Interviewer: How does an antibody grip a surface where acidic side chains, costly to strip of water, lie among hydrophobic ones? That is the problem at this helix-and-strand site on a halobacterial output domain-containing protein from Natronococcus.

The target is: MTETSLPDRNEPPGSTSESELTTEIVYAVARVSDTDPTALPPLYDVIDTDALNALVGCSRSTLDSITFRYYGYTVTVTADGDVTVASTT

The starting Fv, with heavy (HC) and light (LC) chains each numbered sequentially, is: VH: EVQLVESGAEVKKPGSSVKVSCKASGYTFTSARIHWVRQAPGQGLEWMGGITPIYEFPYYAQKFQGRVTITADESTSTAYMELSSLRSEDTAVYYCARSKYGRRARLDVWGQGTTVTVSS VL: QSALTQPASVSGSLGQSVTISCTGTSSDVGGLAGISWYQQHPGKAPNLMIYETNRASGVSNRFSGSKSGNTASLTISGLQAEDEADYYCSSRARLYHIVFGGGTKLTVL

The predicted pose of the binder on its target:
Amino acid sequence: MTETSLPDRNEPPGSTSESELTTEIVYAVARVSDTDPTALPPLYDVIDTDALNALVGCSRSTLDSITFRYYGYTVTVTADGDVTVASTT
Amino acid sequence: EVQLVESGAEVKKPGSSVKVSCKASGYTFTSARIHWVRQAPGQGLEWMGGITPIYEFPYYAQKFQGRVTITADESTSTAYMELSSLRSEDTAVYYCARSKYGRRARLDVWGQGTTVTVSS
Amino acid sequence: QSALTQPASVSGSLGQSVTISCTGTSSDVGGLAGISWYQQHPGKAPNLMIYETNRASGVSNRFSGSKSGNTASLTISGLQAEDEADYYCSSRARLYHIVFGGGTKLTVL
Repeated sequence: MTETSLPDRNEPPGSTSESELTTEIVYAVARVSDTDPTALPPLYDVIDTDALNALVGCSRSTLDSITFRYYGYTVTVTADGDVTVASTT
Repeated sequence: EVQLVESGAEVKKPGSSVKVSCKASGYTFTSARIHWVRQAPGQGLEWMGGITPIYEFPYYAQKFQGRVTITADESTSTAYMELSSLRSEDTAVYYCARSKYGRRARLDVWGQGTTVTVSS
Repeated sequence: QSALTQPASVSGSLGQSVTISCTGTSSDVGGLAGISWYQQHPGKAPNLMIYETNRASGVSNRFSGSKSGNTASLTISGLQAEDEADYYCSSRARLYHIVFGGGTKLTVL
């Protein structure tokens, strides 16, 4: 299981079990919501982060994108790891 | 015209730090990633890391983890790379390069390079 | 990190064709996803020539890229003196990471 606290942007990715992708998602939502990344609920509470990491960036995949909700926002992750955050209004 | 303009050449002593700037123009700075690539004399290209400026999210090659810090300042459209604890083998040309968001590892615009010389 | 293997040098005569190979050394190179080719003349920054199998803007149709299995190839036809340069392939090693091949010096005879 991944750590309950998320690293800030200056922590090395290898100091936790979380991927660069999951960390970028938290930072993206933190930026859009003007919230400290450490104050957000853990990403693993809303999506299976191991499954997400396995699907994104796979060279054999025809995946376009994955869309889910996190902290009241709609998060879209493309197969090449680009993260977009939008309000769910 | 899309351009990346890097700061000038540096001569540094072992154990010190260097911070290279990369000022972007001609495109929306937060619509692309910035990568840092170095080249030691007579050697190939070596990727050091990059940043997603819109989220200020950096990522680093394992070799440089703990010695390199990459940042971005949207207000000046400038990315920075700081390398600490310099050694003679860090003597190289340091390039910044752009990779458009939504484009896999395509470095389509390069700075002209910053020569960093580390000598005692 | 994964590595990309290129021959250290290749040569060809004016007007002929030459092919430079780039082979991944592990499956985590993304199966050559995001493969790109760069040309670098001495003292200059690298210049993007090919991304995937497409030519970058302004690049001569003498340059073409191809991919089969775990090997990508850059083919330069109608060799000209100015094609003498170093050529690098690159690929995404991990989601945000980039890896370069060791480079190939092309000599035009």

Designer: All structures and binding effects here are predicted, not measured. Each round is compared with the parent, the best design so far.

Interviewer: What does HC Y101L + LC H97K do?

Designer: HC Y101 in CDR-H3 rests against target D82, and LC H97 in CDR-L3 hydrogen-bonds to target E20. The pair is predicted to be strongly deleterious. No reliable pose emerges, so either loss could be responsible.

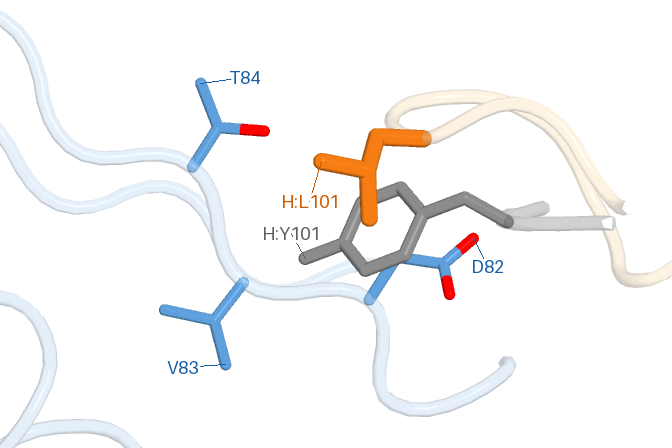
HC Y101L near target D82, V83 and T84, with the old side chain gray, the new one orange and target residues blue. In every panel, a dashed line is a polar contact in that particular model; the text counts only contacts that most of the models share.

Interviewer: And HC Y55W + LC R92I?

Designer: HC Y55 in CDR-H2 contacts target E24, A28, R31 and V83, while LC R92 grazes target G57, A79 and D80. This is predicted to be beneficial and becomes the parent. Tryptophan keeps a hydrogen bond to the target's V83 backbone and reaches V32 and V85; isoleucine makes no lasting contact. The larger ring plausibly covers more hydrophobic surface between helix and strand.

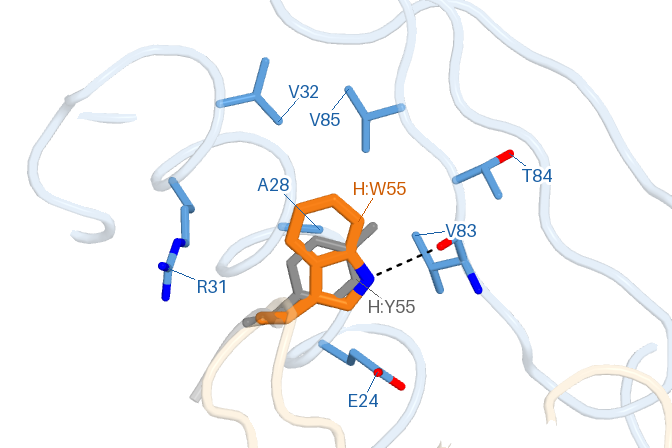
HC Y55W among target A28, R31, V32, V83 and V85.

Interviewer: What about HC Y59L + LC Y96R?

Designer: HC Y59 brushes target E20. LC Y96 lies against target E20 and L21, hydrogen-bonding to E24 and the G81 backbone. The mutations are predicted to be strongly deleterious. There is no dependable pose, but arginine may poorly replace a ring that both packs and bonds.

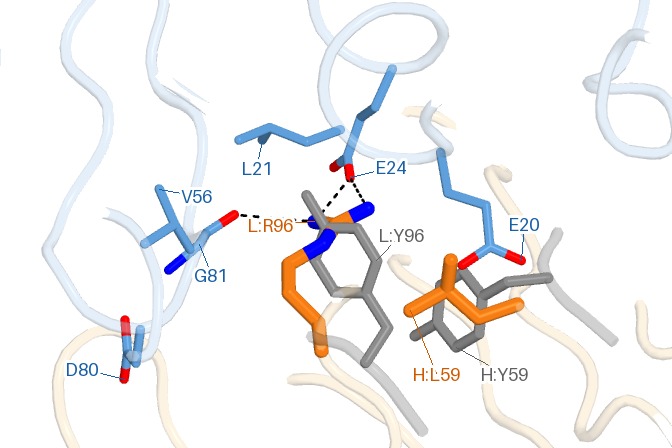
LC Y96R and HC Y59L with target E20, L21, E24 and G81.

Interviewer: How does HC R103N + LC I92R fare?

Designer: HC R103 only skims target D80, and LC I92 has no stable partner. Predicted to be beneficial, both are carried forward. The pose shifts, and the restored LC arginine forms a salt bridge with target D80 and a hydrogen bond to the G57 backbone; asparagine holds no contact. Positive charge may be better placed here, though neither mutation is isolated.

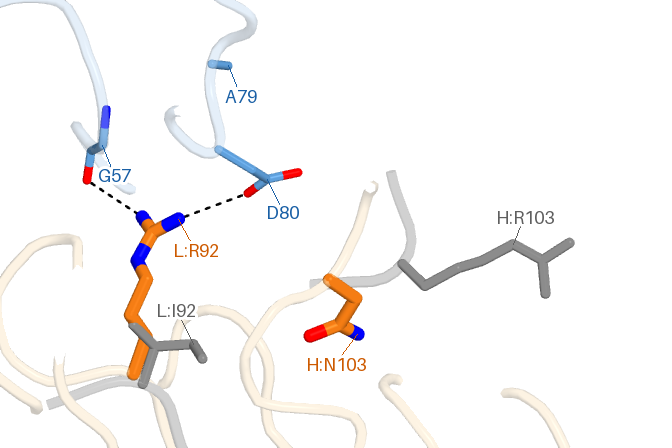
LC I92R and HC R103N with target G57, A79 and D80.

Interviewer: And LC A33L + LC L95Y?

Designer: LC A33 in CDR-L1 grazes target S59, while LC L95 nestles against target L21, V56, D80 and G81. The change is predicted to be strongly deleterious. In a shifted pose, the new leucine meets target S59, but tyrosine moves to target S17, perhaps too bulky for the original patch.

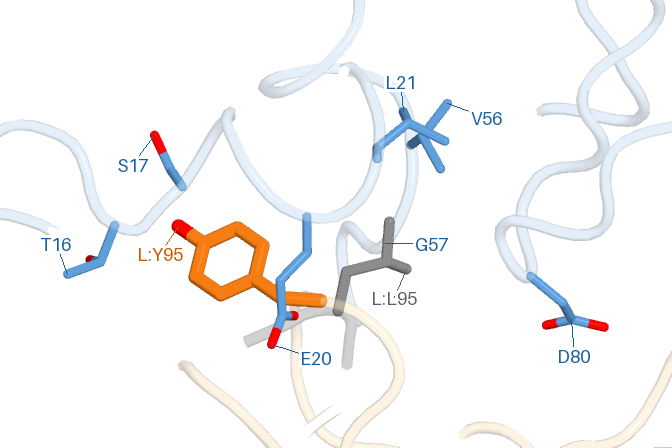
LC L95Y with target S17, L21, V56 and D80.

Interviewer: What happens with HC W55Y + LC Y96R?

Designer: HC W55 spans the target's helix and strand, and LC Y96 contacts target E20, L21 and E24. This round is predicted to be strongly deleterious. Arginine gains a salt bridge to target E24, but the smaller HC ring loses contacts including target V32 and V85. Charge pairing apparently cannot repay the lost packing.

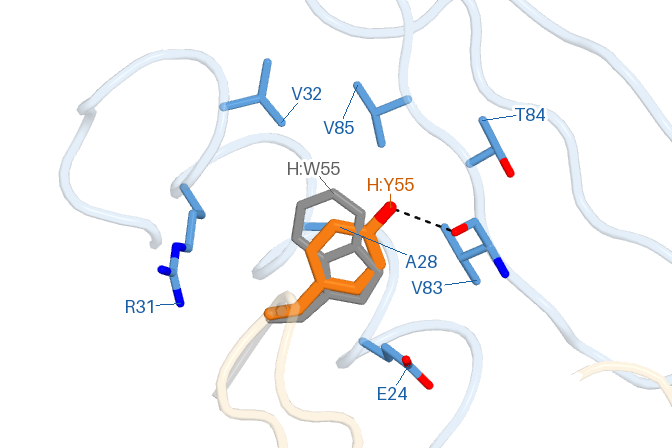
HC W55Y with target A28, V32, V83 and V85.

Interviewer: And HC W55Y + LC Y96L?

Designer: The same rings are replaced, including the one hydrogen-bonded to target E24. The result is predicted to be deleterious. Leucine still meets target E20 and L21 but cannot make that bond. Since the previous round shares HC W55Y, the milder loss suggests that LC position 96 tolerates leucine better than arginine.

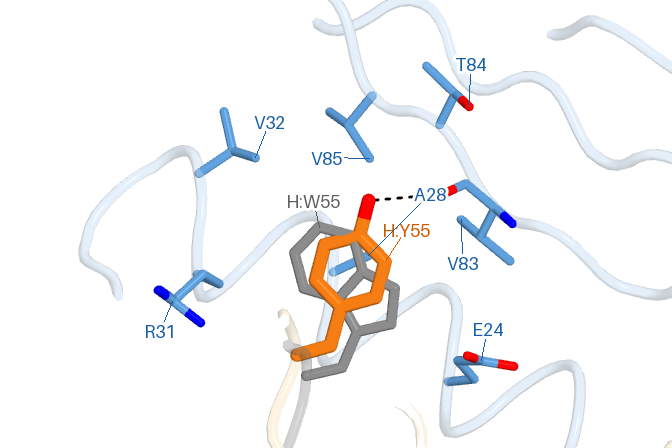
HC W55Y beside target A28, R31 and V83.

Interviewer: What of HC F57W + HC Y101T?

Designer: HC F57 lies along the target helix at E20, T23 and E24, and HC Y101 covers target D82. Replacing them is predicted to be strongly deleterious. Without a trustworthy pose, crowding by tryptophan and lost cover from threonine are only guesses.

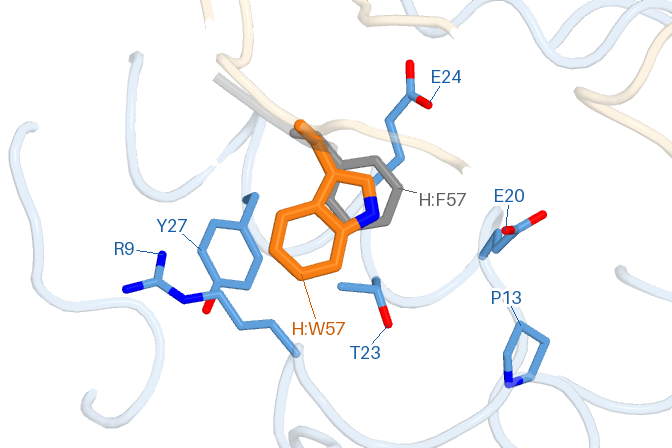
HC F57W with target E20, T23, E24 and Y27.

Interviewer: And HC W55F + LC Y96N?

Designer: Besides packing, HC W55 hydrogen-bonds to the target's V83 backbone, and LC Y96 to target E24. This pair is predicted to be strongly deleterious. No convincing pose results; phenylalanine cannot donate that bond, and asparagine may be too short.

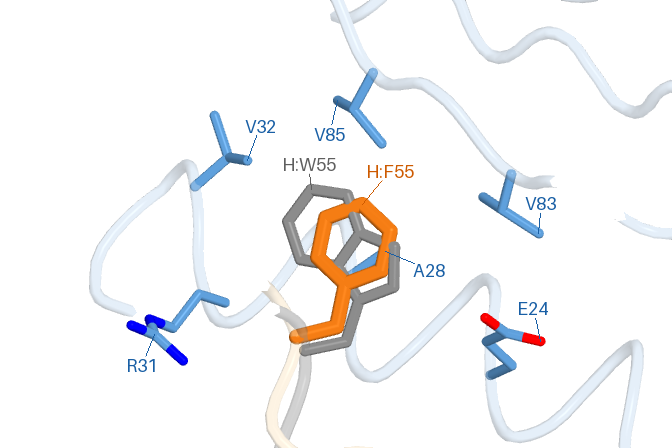
HC W55F among target A28, V32, V83 and V85.

Interviewer: How about HC R33T + HC E56R?

Designer: Both form salt bridges, HC R33 in CDR-H1 with target D82 and HC E56 with target R31. The mutations are predicted to be strongly deleterious. Threonine loses steady contact, and the new arginine sits near target R31. Lost pairing and repulsion probably outweigh a new bridge from HC R104 to target D82.

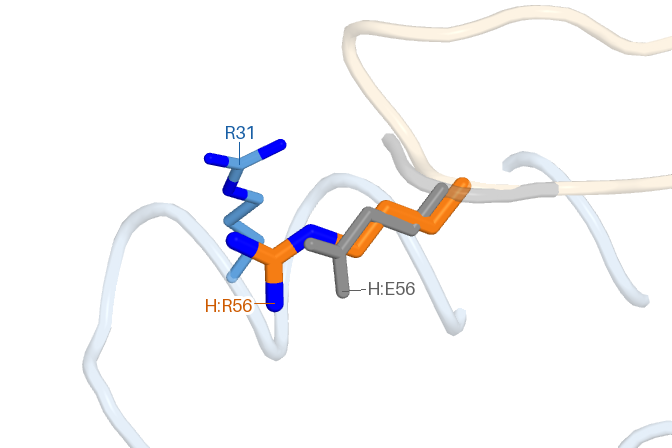
HC E56R beside target R31.

Interviewer: What does HC I54Q + LC L95F give?

Designer: HC I54 bonds to target R31 through its backbone, and LC L95 occupies the patch around target L21 and V56. This is predicted to be strongly deleterious. Glutamine preserves the bond, but phenylalanine settles against target S19, L21, N53 and G57. Like tyrosine, it may fit leucine's space poorly.

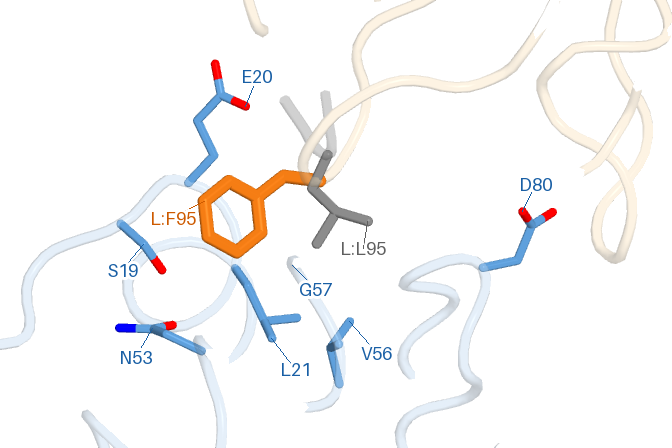
LC L95F with target S19, L21, N53, V56 and G57.

Interviewer: And HC F57R + LC R94Y?

Designer: HC F57 covers target E20, T23 and E24, while LC R94 pairs with target E20. The exchange is predicted to be deleterious. The new arginine bridges to both glutamates and tyrosine meets target N10, but HC W55 loses its hold on target V83 and V85. The shifted pose seemingly costs more than it gains.

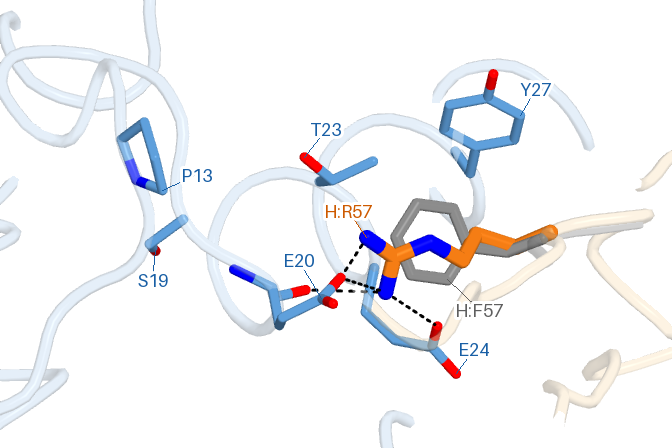
HC F57R with target E20, T23, E24 and Y27.

Interviewer: What about HC F57H + HC G102H?

Designer: HC F57 sits on that same helix, and the HC G102 backbone bonds to target D82. The round is predicted to be strongly deleterious. Both histidines keep those contacts and add others, yet HC W55 loses target V85 and LC Y96 loses its bond to target E24. Disturbing these neighbors may be the cost.

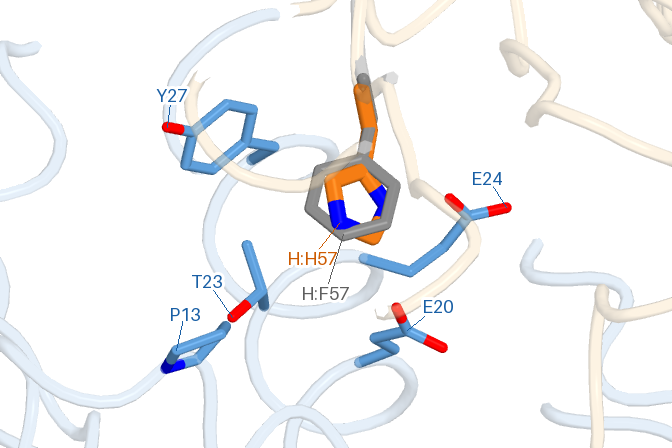
HC F57H against target E20, T23, E24 and Y27.

Interviewer: And HC I54E + LC G30E?

Designer: HC I54 has its backbone bond to target R31, while LC G30 has no stable contact in this parent. The pair is predicted to be beneficial, making a new parent. The pose shifts, HC E54 keeps the bond, and the LC E30 backbone bonds to target S59. Attraction to target R31 and R60 might help, but no side-chain contact explains the gain.

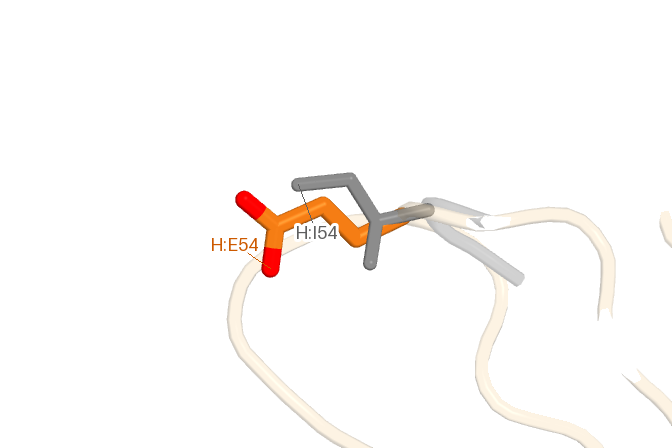
HC I54E, with no target residue close enough to be drawn.

Interviewer: How does HC F57H + HC Y59K do?

Designer: HC F57 now contacts target E20, T23, E24 and Y27, and HC Y59 skims target E20. This combination is predicted to be strongly deleterious. The pose is uncertain, though histidine may again be a poor substitute for a nonpolar ring.

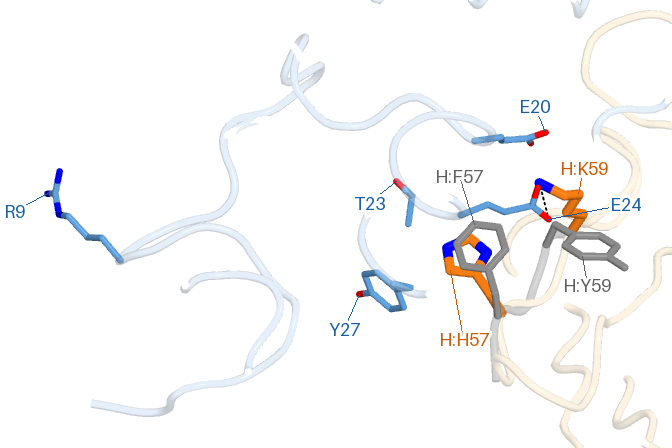
HC F57H and HC Y59K with target E20, T23, E24 and Y27.

Interviewer: And HC N103Y + LC E30Y?

Designer: HC N103 grazes target D80, and LC E30 makes its backbone bond to target S59. The tyrosines are predicted to be strongly deleterious. HC Y103 finds no steady partner, and LC Y30 bonds to target R60 instead. Backbone bonds from HC E54 to target R31 and HC R104 to target D80 disappear, which may explain the loss.

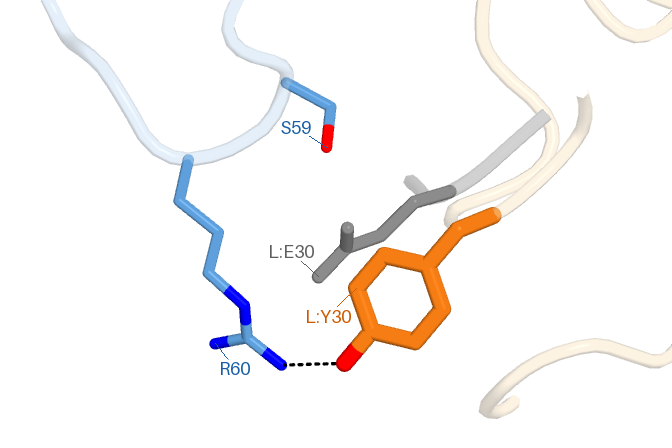
LC E30Y near target S59 and R60.

Interviewer: What about HC R33A + LC R92A?

Designer: These arginines form salt bridges with target D82 and D80, respectively. Removing them is predicted to be strongly deleterious. No reliable pose remains, plausibly because alanine cannot partner either aspartate.

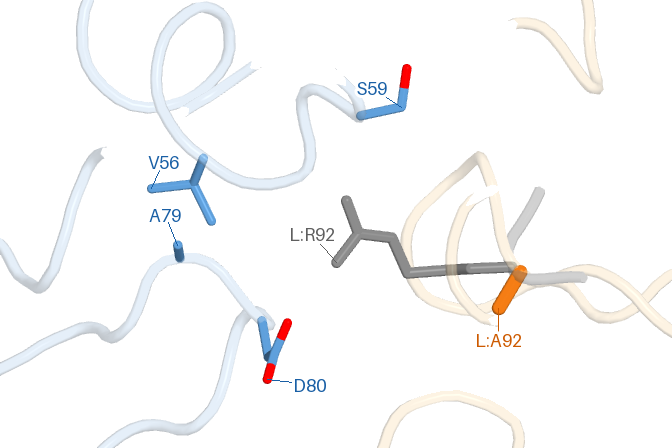
LC R92A with target V56, S59, A79 and D80.

Interviewer: Which design is best overall?

Designer: It carries HC I54E + HC Y55W + HC R103N + LC G30E, with LC R92 restored, and is predicted to be far better than the start.

Its sequence is: VH: EVQLVESGAEVKKPGSSVKVSCKASGYTFTSARIHWVRQAPGQGLEWMGGITPEWEFPYYAQKFQGRVTITADESTSTAYMELSSLRSEDTAVYYCARSKYGNRARLDVWGQGTTVTVSS VL: QSALTQPASVSGSLGQSVTISCTGTSSDVEGLAGISWYQQHPGKAPNLMIYETNRASGVSNRFSGSKSGNTASLTISGLQAEDEADYYCSSRARLYHIVFGGGTKLTVL

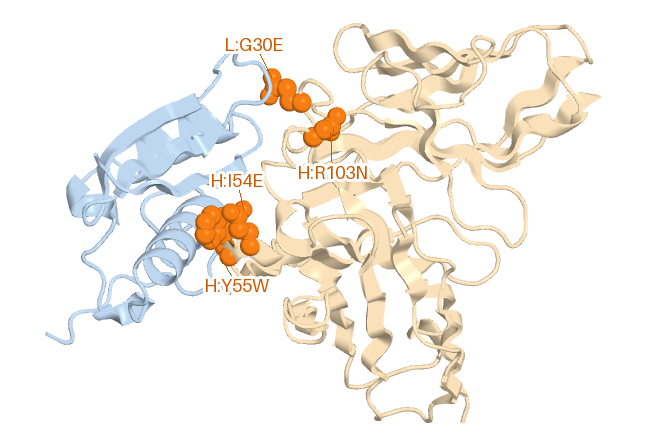
The final complex, with the target pale blue, the binder pale orange and side chains that differ from the start as orange spheres.

Interviewer: So what does this target want?

Designer: Mutations come in pairs, so individual preferences are inferences. The predictions favor a closely fitted core: tryptophan at HC 55 between helix and strand, phenylalanine at HC 57 along the helix, leucine at LC 95 against target L21 and V56, and tyrosine at LC 96 bonding to target E24.

Around it, they favor matched charges: HC R33 and LC R92 facing target D82 and D80, and HC E56 facing target R31. They also favor glutamates at HC 54 and LC 30, asparagine at HC 103, and keeping HC Y101 and LC H97. They disfavor aromatics at LC 95, positive charge beside target R31, and trading core rings for arginine, even when it makes new salt bridges.